# Mutating a helical minibinder against a Pedobacter sigma factor

The target was an ECF-subfamily RNA polymerase sigma-70 factor from Pedobacter, possibly one domain of the full protein.

Target sequence: MFQEIIAGLGARDERIQERIYVHYWGYLMGISTRYFKDRNAAKEVVNDSFMKAFKTMYDFRHDHNLIDFQKTFKAWLAKITVRTALDRIRASKSVLSYVDEYEEGTVGYVEVEEKLFAEDILKLLHGIPDLHRTVFNLYEIEGFSHDEIASLLTIPVSSSRTYLTRAKQKLRELYKKSIEITDGIS

Starting minibinder, 87 residues: MDFDEDDDDEAFALFLRMARLILQIIDFFFEVAGNFDAGSPEIQEERRKYARALKRLRRDPRFRRVISERQRRHARRILERLDRLAR

In silico complex, binder last:
Amino acid sequence: MFQEIIAGLGARDERIQERIYVHYWGYLMGISTRYFKDRNAAKEVVNDSFMKAFKTMYDFRHDHNLIDFQKTFKAWLAKITVRTALDRIRASKSVLSYVDEYEEGTVGYVEVEEKLFAEDILKLLHGIPDLHRTVFNLYEIEGFSHDEIASLLTIPVSSSRTYLTRAKQKLRELYKKSIEITDGIS
Amino acid sequence: MDFDEDDDDEAFALFLRMARLILQIIDFFFEVAGNFDAGSPEIQEERRKYARALKRLRRDPRFRRVISERQRRHARRILERLDRLAR
């Protein structure tokens, strides 16, 4: 599959778009649901992200081995998805447009039944404010540097550090409550 | 079952390390399922790295206290899936 994607990028072959969509849908949904509790909002962000990616992906350069290409291309898609999520978060105070042009994303994506830990962290993330959650996701989960986060959010680097500290404090408080409830059951 | 403030910080830190590692392993399974020969040296080295890291966290003396039984079962199933990829 990735050899076909690399070849299609070099030939500017649009037939690889479906392969990319089917392969990456579940991955981008995993990213998007860390930012949005509402699954419809998450799906809309994923679809918008693919539309943006398909417009520019033929300019994506790859002269690395297969493993480096896969990680670099995935990281690029993740950045587009995160930016799209942030644009929607900022726009949430205005009239939302629907973006349900394509619903095939659920077909062919990989469901991993072993995601229970991920669901636990998602519950905590959905309990803190949007920007705190966003900075935590970008830094602790996605692996962006504070400089990169500052660029993505158009905020000072010092603000990115502050948001992370506050996000961790809020998440710790929620985690302590979840442990106290669980221990009370045992 | 009140934790000291220092113990709570360590408990949360352990939970975060485990959660991040599990997310990375799920991401790895996604990569393997999509395209790669699971037997390739690069994939097997990455598998070994994740398996070692998960085993190390599961051996932490605080693991049973901090990580719930449901989460511990999940971590075990993840490790078993990693071991199956060795074949």
């Amino acid at each position: 599959m990735f050899q076909e994607i690399i070849a299609g990028l070099g030939a500017r072959d649009e037939r690889i778009q479906e392969r990319i969509y089917v392969h990456y849908w579940g991955y981008l949904m995993g990213i998007s649901t860390r930012y949005f509790k509402d699954r419809n909002a998450a799906k809309e962000v994923v679809n918008d992200s693919f539309m943006k990616a398909f417009k520019t992906m033929y300019d994506f350069r790859h002269d690395h081995n297969l493993i480096d290409f896969q990680k670099t291309f995935k990281a690029w898609l993740a950045k587009i998805t995160v930016r799209t999520a942030l644009d929607r978060i900022r726009a949430s105070k205005s009239v939302l447009s629907y973006v349900d042009e394509y619903e095939e994303g659920t077909v062919g994506y990989v469901e991993v039944e072993e995601k229970l830990f991920a669901e636990d962290i998602l519950k905590l993330l959905h309990g803190i404010p949007d920007l705190h959650r966003t900075v935590f996701n970008l830094y602790e989960i996605e692996g962006f540097s504070h400089d990169e986060i500052a660029s993505l959010l158009t905020i000072p680097v010092s603000s990115s550090r502050t948001y992370l500290t506050r996000a961790k404090q809020k998440l710790r408080e929620l985690y302590k409550k979840s442990i106290e409830i669980t221990d009370g059951i045992s | 079952m009140d934790f000291d403030e220092d113990d709570d910080d360590e408990a949360f830190a352990l939970f975060l390390r485990m959660a991040r590692l599990i997310l990375q392993i799920i991401d790895f399974f996604f990569e393997v399922a999509g395209n790669f020969d699971a037997g390739s040296p690069e994939i097997q080295e990455e598998r070994r790295k994740y398996a070692r890291a998960l085993k190390r966290l599961r051996r932490d003396p605080r693991f049973r206290r901090v990580i719930s039984e449901r989460q511990r079962r999940h971590a075990r199933r993840i490790l078993e899936r990693l071991d199956r990829l060795a074949r």

The site was mostly helical. Target Phe117, Leu124, Phe136, Leu171 and Tyr175 offered a hydrophobic surface to the binder's first helix, with Asp120, Arg172 and Lys176 at its edges and another patch around Tyr27 and Lys74.

All structures and binding changes came from computer modelling, and none was measured. Each design mutated the template, meaning the best binder so far.

## Design 1

Lysine in place of Met1 and valine in place of Asn35 were predicted to be tolerated, with no real change in binding, and the template was kept. Position 1 stayed clear of the target. Asn35, in a loop, had only grazed target Phe2, whereas valine rested against target Gln70, a peripheral contact that apparently added little.

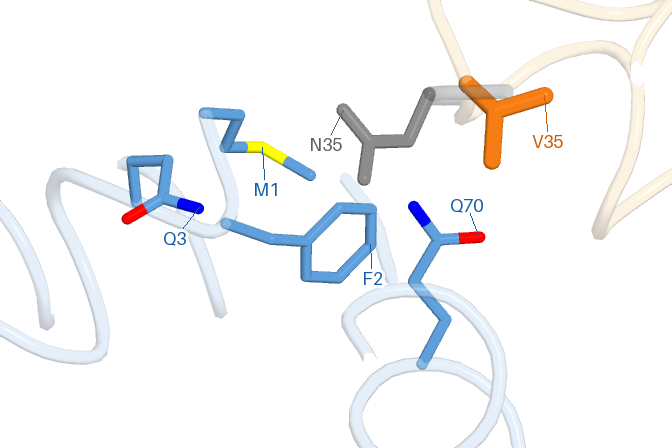
Valine in place of Asn35 near target Phe2 and Gln70, with the old side chain gray, the new one orange and target residues blue. Throughout, dashed lines are the polar contacts of just the one model drawn; the description keeps to bonds found in a majority of the models.

## Design 2

With serine in place of Asp9, predicted binding was about the same, so the template stood. Asp9, in helix 1, had formed a salt bridge with target Arg172. The short, neutral serine made no lasting contact, and the binder repositioned. The bridge seemed dispensable, as exposed ion pairs often are.

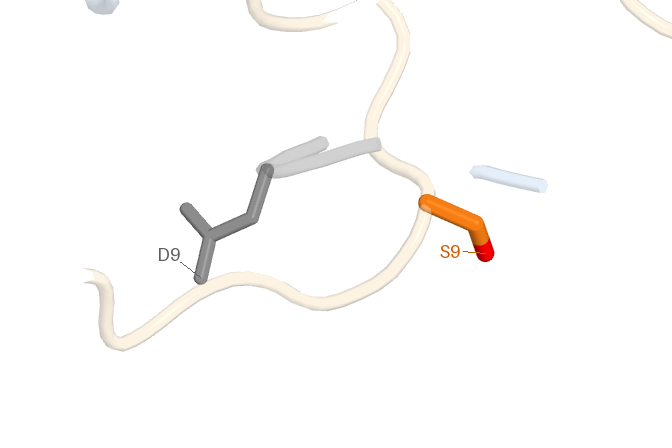
Serine in place of Asp9, with the old binder overlaid on the new pose.

## Design 3

Phenylalanine in place of His74 was computed to be unfavorable and was dropped. In helix 3, the histidine had hydrogen-bonded to the backbone of target Glu114 and Phe117 and lain against target Leu116 and Phe117. The mutant could not be placed reliably. A bulky ring unable to hydrogen-bond probably suited this backbone poorly.

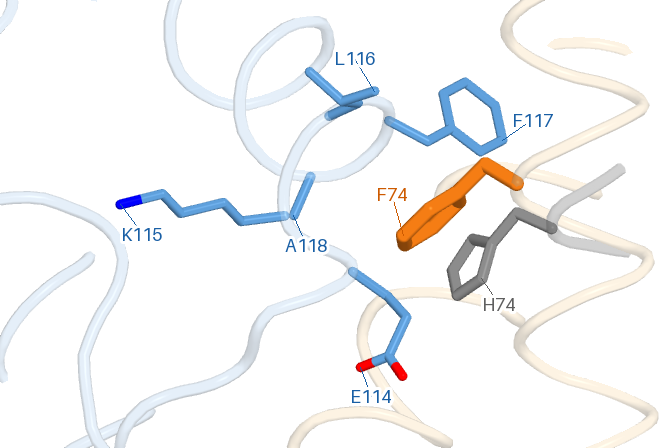
Phenylalanine in place of His74, beside target Glu114, Leu116 and Phe117.

## Design 4

Tyrosine in place of Phe12 was expected to reduce affinity and was not kept. Phe12, in helix 1, had nestled among target Leu171, Arg172 and Tyr175. With tyrosine, the modelled arrangement became uncertain. The added hydroxyl may have lacked room or a polar partner.

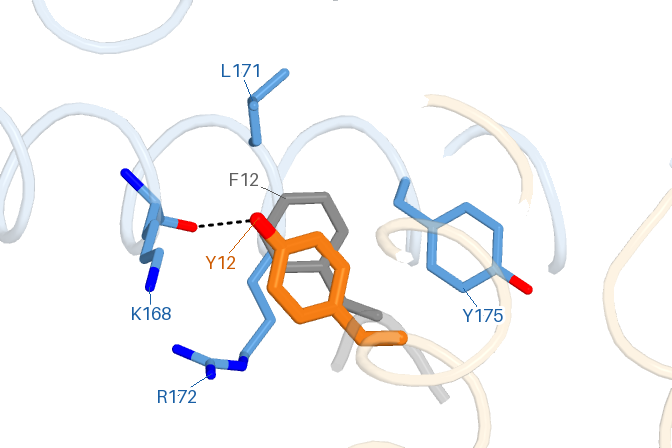
Tyrosine in place of Phe12, among target Leu171, Arg172 and Tyr175.

## Design 5

Histidine in place of Asp8 and threonine in place of Asp27, both in helix 1, left predicted binding essentially unchanged, and the template remained. The aspartates' salt bridges to target Lys176 and Lys74, respectively, disappeared. Thr27 still touched target Tyr27, reached Gly30 and hydrogen-bonded to Arg34. As the binder shifted, its Phe30 met target Gly30 and its Gln71 lost a hydrogen bond to target Asp120. Gains and losses may have cancelled.

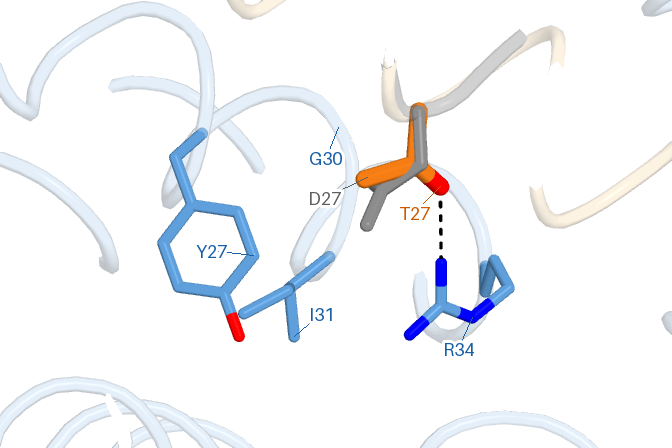
Threonine in place of Asp27 near target Tyr27, Gly30 and Arg34, with the old binder overlaid on the new pose.

## Design 6

Alanine in place of Asp27 and glutamate in place of Phe36 were predicted to be highly advantageous, and this design became the template. Ala27 gave up the bridge to target Lys74 but stayed against target Tyr27. Loop position 36 was off the interface before and after.

The binder resettled, bringing its Ile22, Phe30 and Glu31 against target Ala118, Gly26 and His23, respectively. Its Leu23 left target Ile141, and its His74 left target Phe117. A small, uncharged residue at 27 may have let helix 1 seat better, though neither mutation was tested alone.

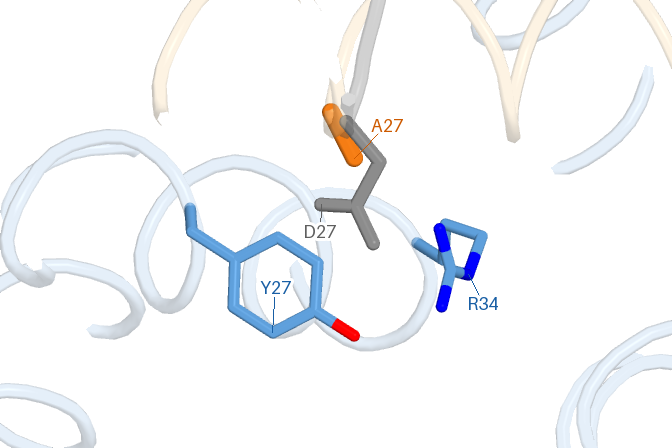
Alanine in place of Asp27 near target Tyr27 and Arg34, with the old binder overlaid on the new pose.

## Design 7

Predicted binding was weaker with phenylalanine in place of Leu23 and arginine in place of Pro41, and both were discarded. Leu23, in helix 1, had fitted against target Ala118, Ile121 and Leu122. The ring traded Ala118 for target Arg34 and Ile141, while binder Ile26, Glu31 and Arg81 lost contacts. Its bulk may have displaced the helix, although the helix 2 mutation at 41, away from the target, could also have contributed.

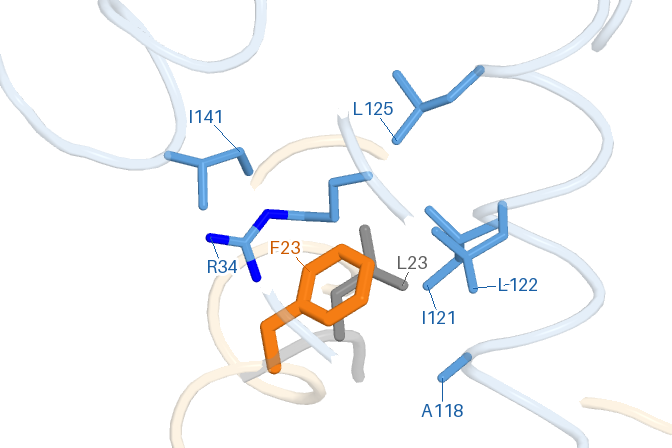
Phenylalanine in place of Leu23, among target Arg34, Ala118, Ile121, Leu122 and Ile141.

## Design 8

Isoleucine in place of Leu23 was computed to be strongly unfavorable, leaving the template as it was. It kept target Ile121 but exchanged Ala118 and Leu122 for Arg34 and Ile141. Binder His74 regained target Phe117, but binder Ile26, Glu31 and Ile67 lost contacts. Since the two isomers are similarly hydrophobic, shape was the likely cause.

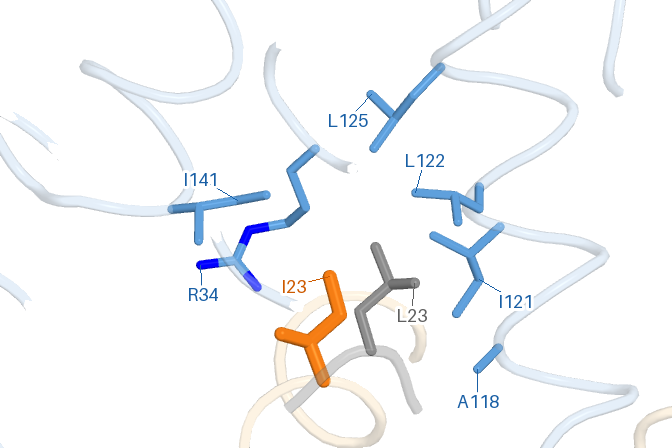
Isoleucine in place of Leu23, among target Arg34, Ala118, Ile121, Leu122 and Ile141.

## Design 9

Leucine in place of Glu42 and methionine in place of Glu46 were predicted to be severely damaging and were set aside. In helix 2, Glu42 had touched target Ile67 and Gln70, and Glu46 had paired with target Lys74. No dependable complex emerged for the mutant. Losing the charge that faced the lysine was a plausible cause, but the mutations were not separated.

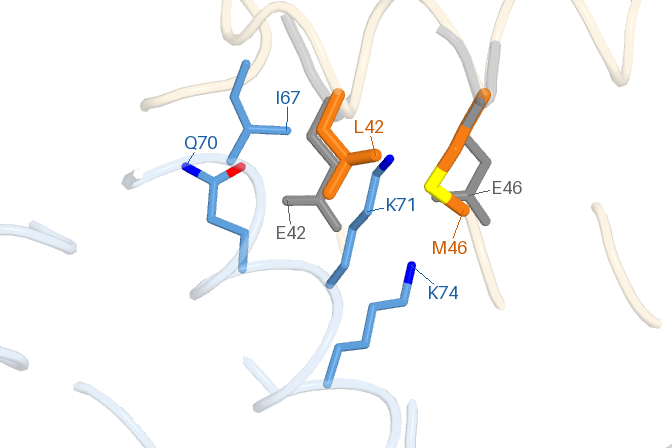
Leucine in place of Glu42 and methionine in place of Glu46 near target Ile67, Gln70 and Lys74, with the variant overlaid on the earlier pose.

## Design 10

Threonine in place of Leu23 was expected to reduce affinity sharply and was not adopted. The model could not settle on a placement for the binder. Short, polar and branched near the backbone, threonine presumably could not reproduce leucine's fit against target Ala118, Ile121 and Leu122.

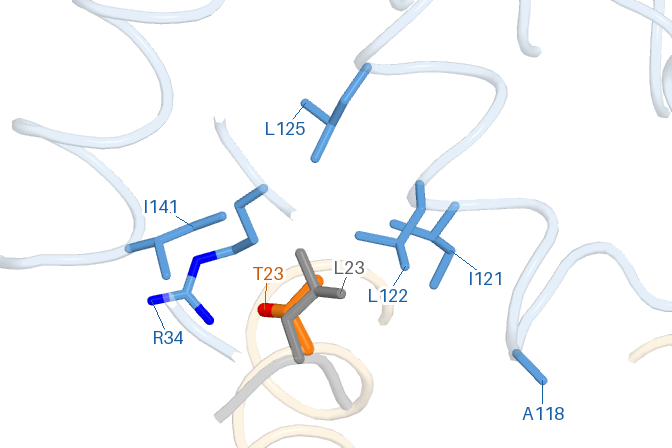
Threonine in place of Leu23, near target Ala118, Ile121 and Leu122.

## Design 11

With serine in place of His74, predicted binding was stronger, and this design became the template. The histidine had by then been touching only target Leu116. Serine hydrogen-bonded to the backbone of target Glu113, Glu114 and Phe117 and sat against Phe117. Binder Arg81 gained a hydrogen bond to the target Tyr109 backbone, and Phe15 reached target Phe117 as Ala75 left it. A small polar side chain apparently fitted this backbone better than either ring.

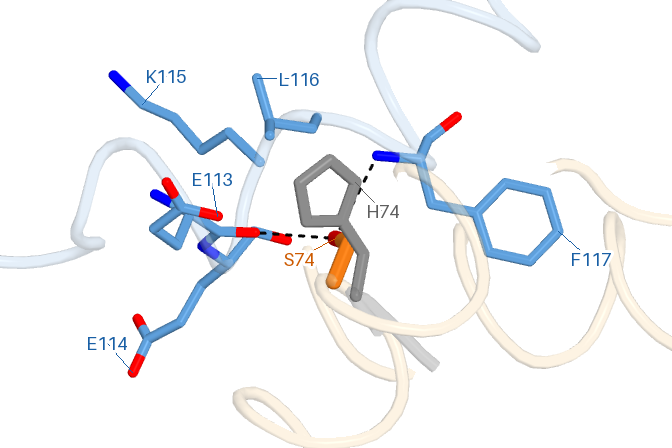
Serine in place of His74, beside target Glu113, Glu114 and Phe117.

## Design 12

Glycine in place of Phe30 and phenylalanine in place of Glu42 were computed to be favorable, giving a new template. Phe30 had leaned on target Gly26 and Val110, whereas glycine only brushed the surface. Position 42 gave up target Phe2, Leu66 and Ile67, kept Gln70, and gained Lys71 and Lys74, whose long aliphatic stems can support a ring.

Binder Ile26 took over target Val110 and Ala27 reached target Gly30, while Phe15 left target Phe117 and Asn35 lost a hydrogen bond to target His23. Closer seating of helix 1, the new ring, or both could explain the gain.

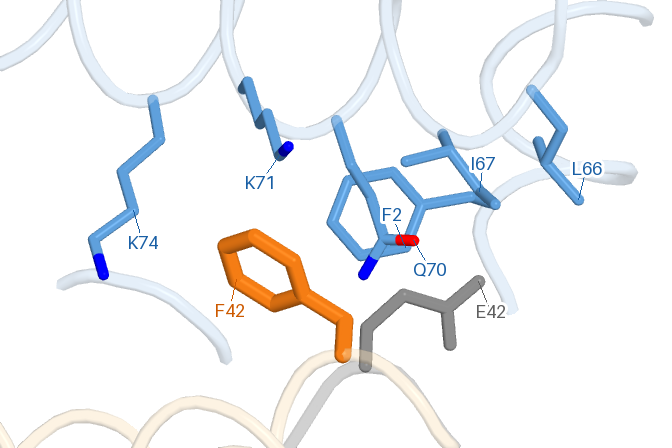
Phenylalanine in place of Glu42, near target Gln70, Lys71 and Lys74.

## Design 13

Glycine in place of Asp9 and tryptophan in place of Phe15 were predicted to be tolerated without benefit, so the template was retained. The bridge to target Arg172 was again lost. In helix 1, tryptophan kept phenylalanine's contacts with target Leu124 and Tyr175 and added Ile121. Binder Asn35 regained its bond to target His23, and Arg20 left target Ile141. There seemed to be room for a larger ring.

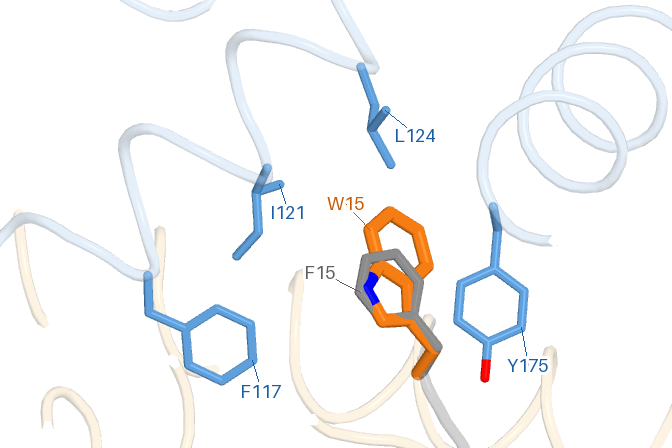
Tryptophan in place of Phe15, near target Ile121, Leu124 and Tyr175.

## Design 14

Tyrosine in place of Asn35 and leucine in place of Glu46 made predicted binding much weaker, and neither was carried forward. Asn35 had touched target His23 and Glu46 had bridged to target Lys74, but neither replacement engaged the target. Binder Phe42 also lost Lys74, and Leu23 swapped its backbone hydrogen bond to target Arg34 for simple contact. Together with design 9, this suggested that the Glu46 charge mattered, without isolating it.

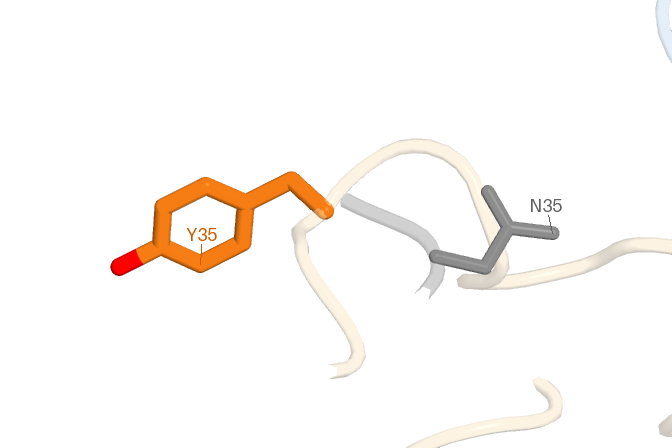
Tyrosine in place of Asn35, with the old binder overlaid on the new pose.

## Design 15

Valine in place of Ala27 and threonine in place of Arg73 were expected to reduce affinity, and the template was kept. Valine touched target Tyr27 and Gly30, as alanine had, but binder Leu23 lost its backbone bond to target Arg34. In helix 3, Thr73 lost the bridge to target Glu113, which binder Arg77 picked up, and Phe15 returned to target Phe117. These exchanges did not clearly explain the loss.

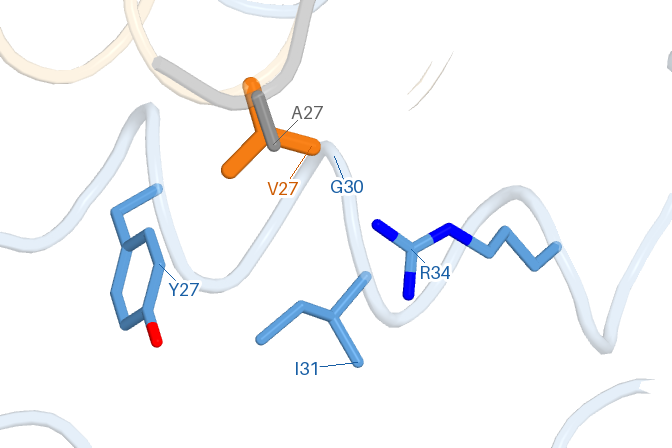
Valine in place of Ala27, near target Tyr27, Gly30 and Arg34.

## The final design and what the target favors

Design 12 was the best overall, carrying Ala27, Gly30, Glu36, Phe42 and Ser74. Its interface was modelled with confidence, and its predicted binding was far stronger than at the start.

Final sequence: MDFDEDDDDEAFALFLRMARLILQIIAFFGEVAGNEDAGSPFIQEERRKYARALKRLRRDPRFRRVISERQRRSARRILERLDRLAR

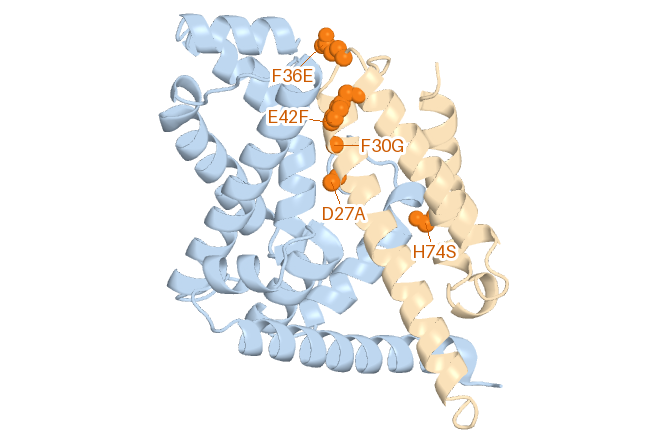
The final complex, with the target pale blue, the binder pale orange and side chains that differ from the start as orange spheres.

The predictions favored a closely fitted hydrophobic face on helix 1: phenylalanine at 12 against target Leu171, Arg172 and Tyr175, an aromatic ring at 15, and leucine at 23 against target Ala118, Ile121 and Leu122. Binder Met18, Ile22 and Ile67 covered target Phe117. In helix 3, they favored small, polar serine at 74 against the target backbone, with nearby arginines facing target Glu113, Glu114 and Asp120.

Small residues at 27 and 30 and phenylalanine at 42 were also favored, though only in paired mutations. Glu46 looked worth keeping opposite target Lys74, while the salt bridges from Asp8 and Asp9 looked expendable. The predictions argued against tyrosine at 12, phenylalanine at 74, isoleucine or threonine at 23 and, less certainly, a ring at 23 or an uncharged residue at 46.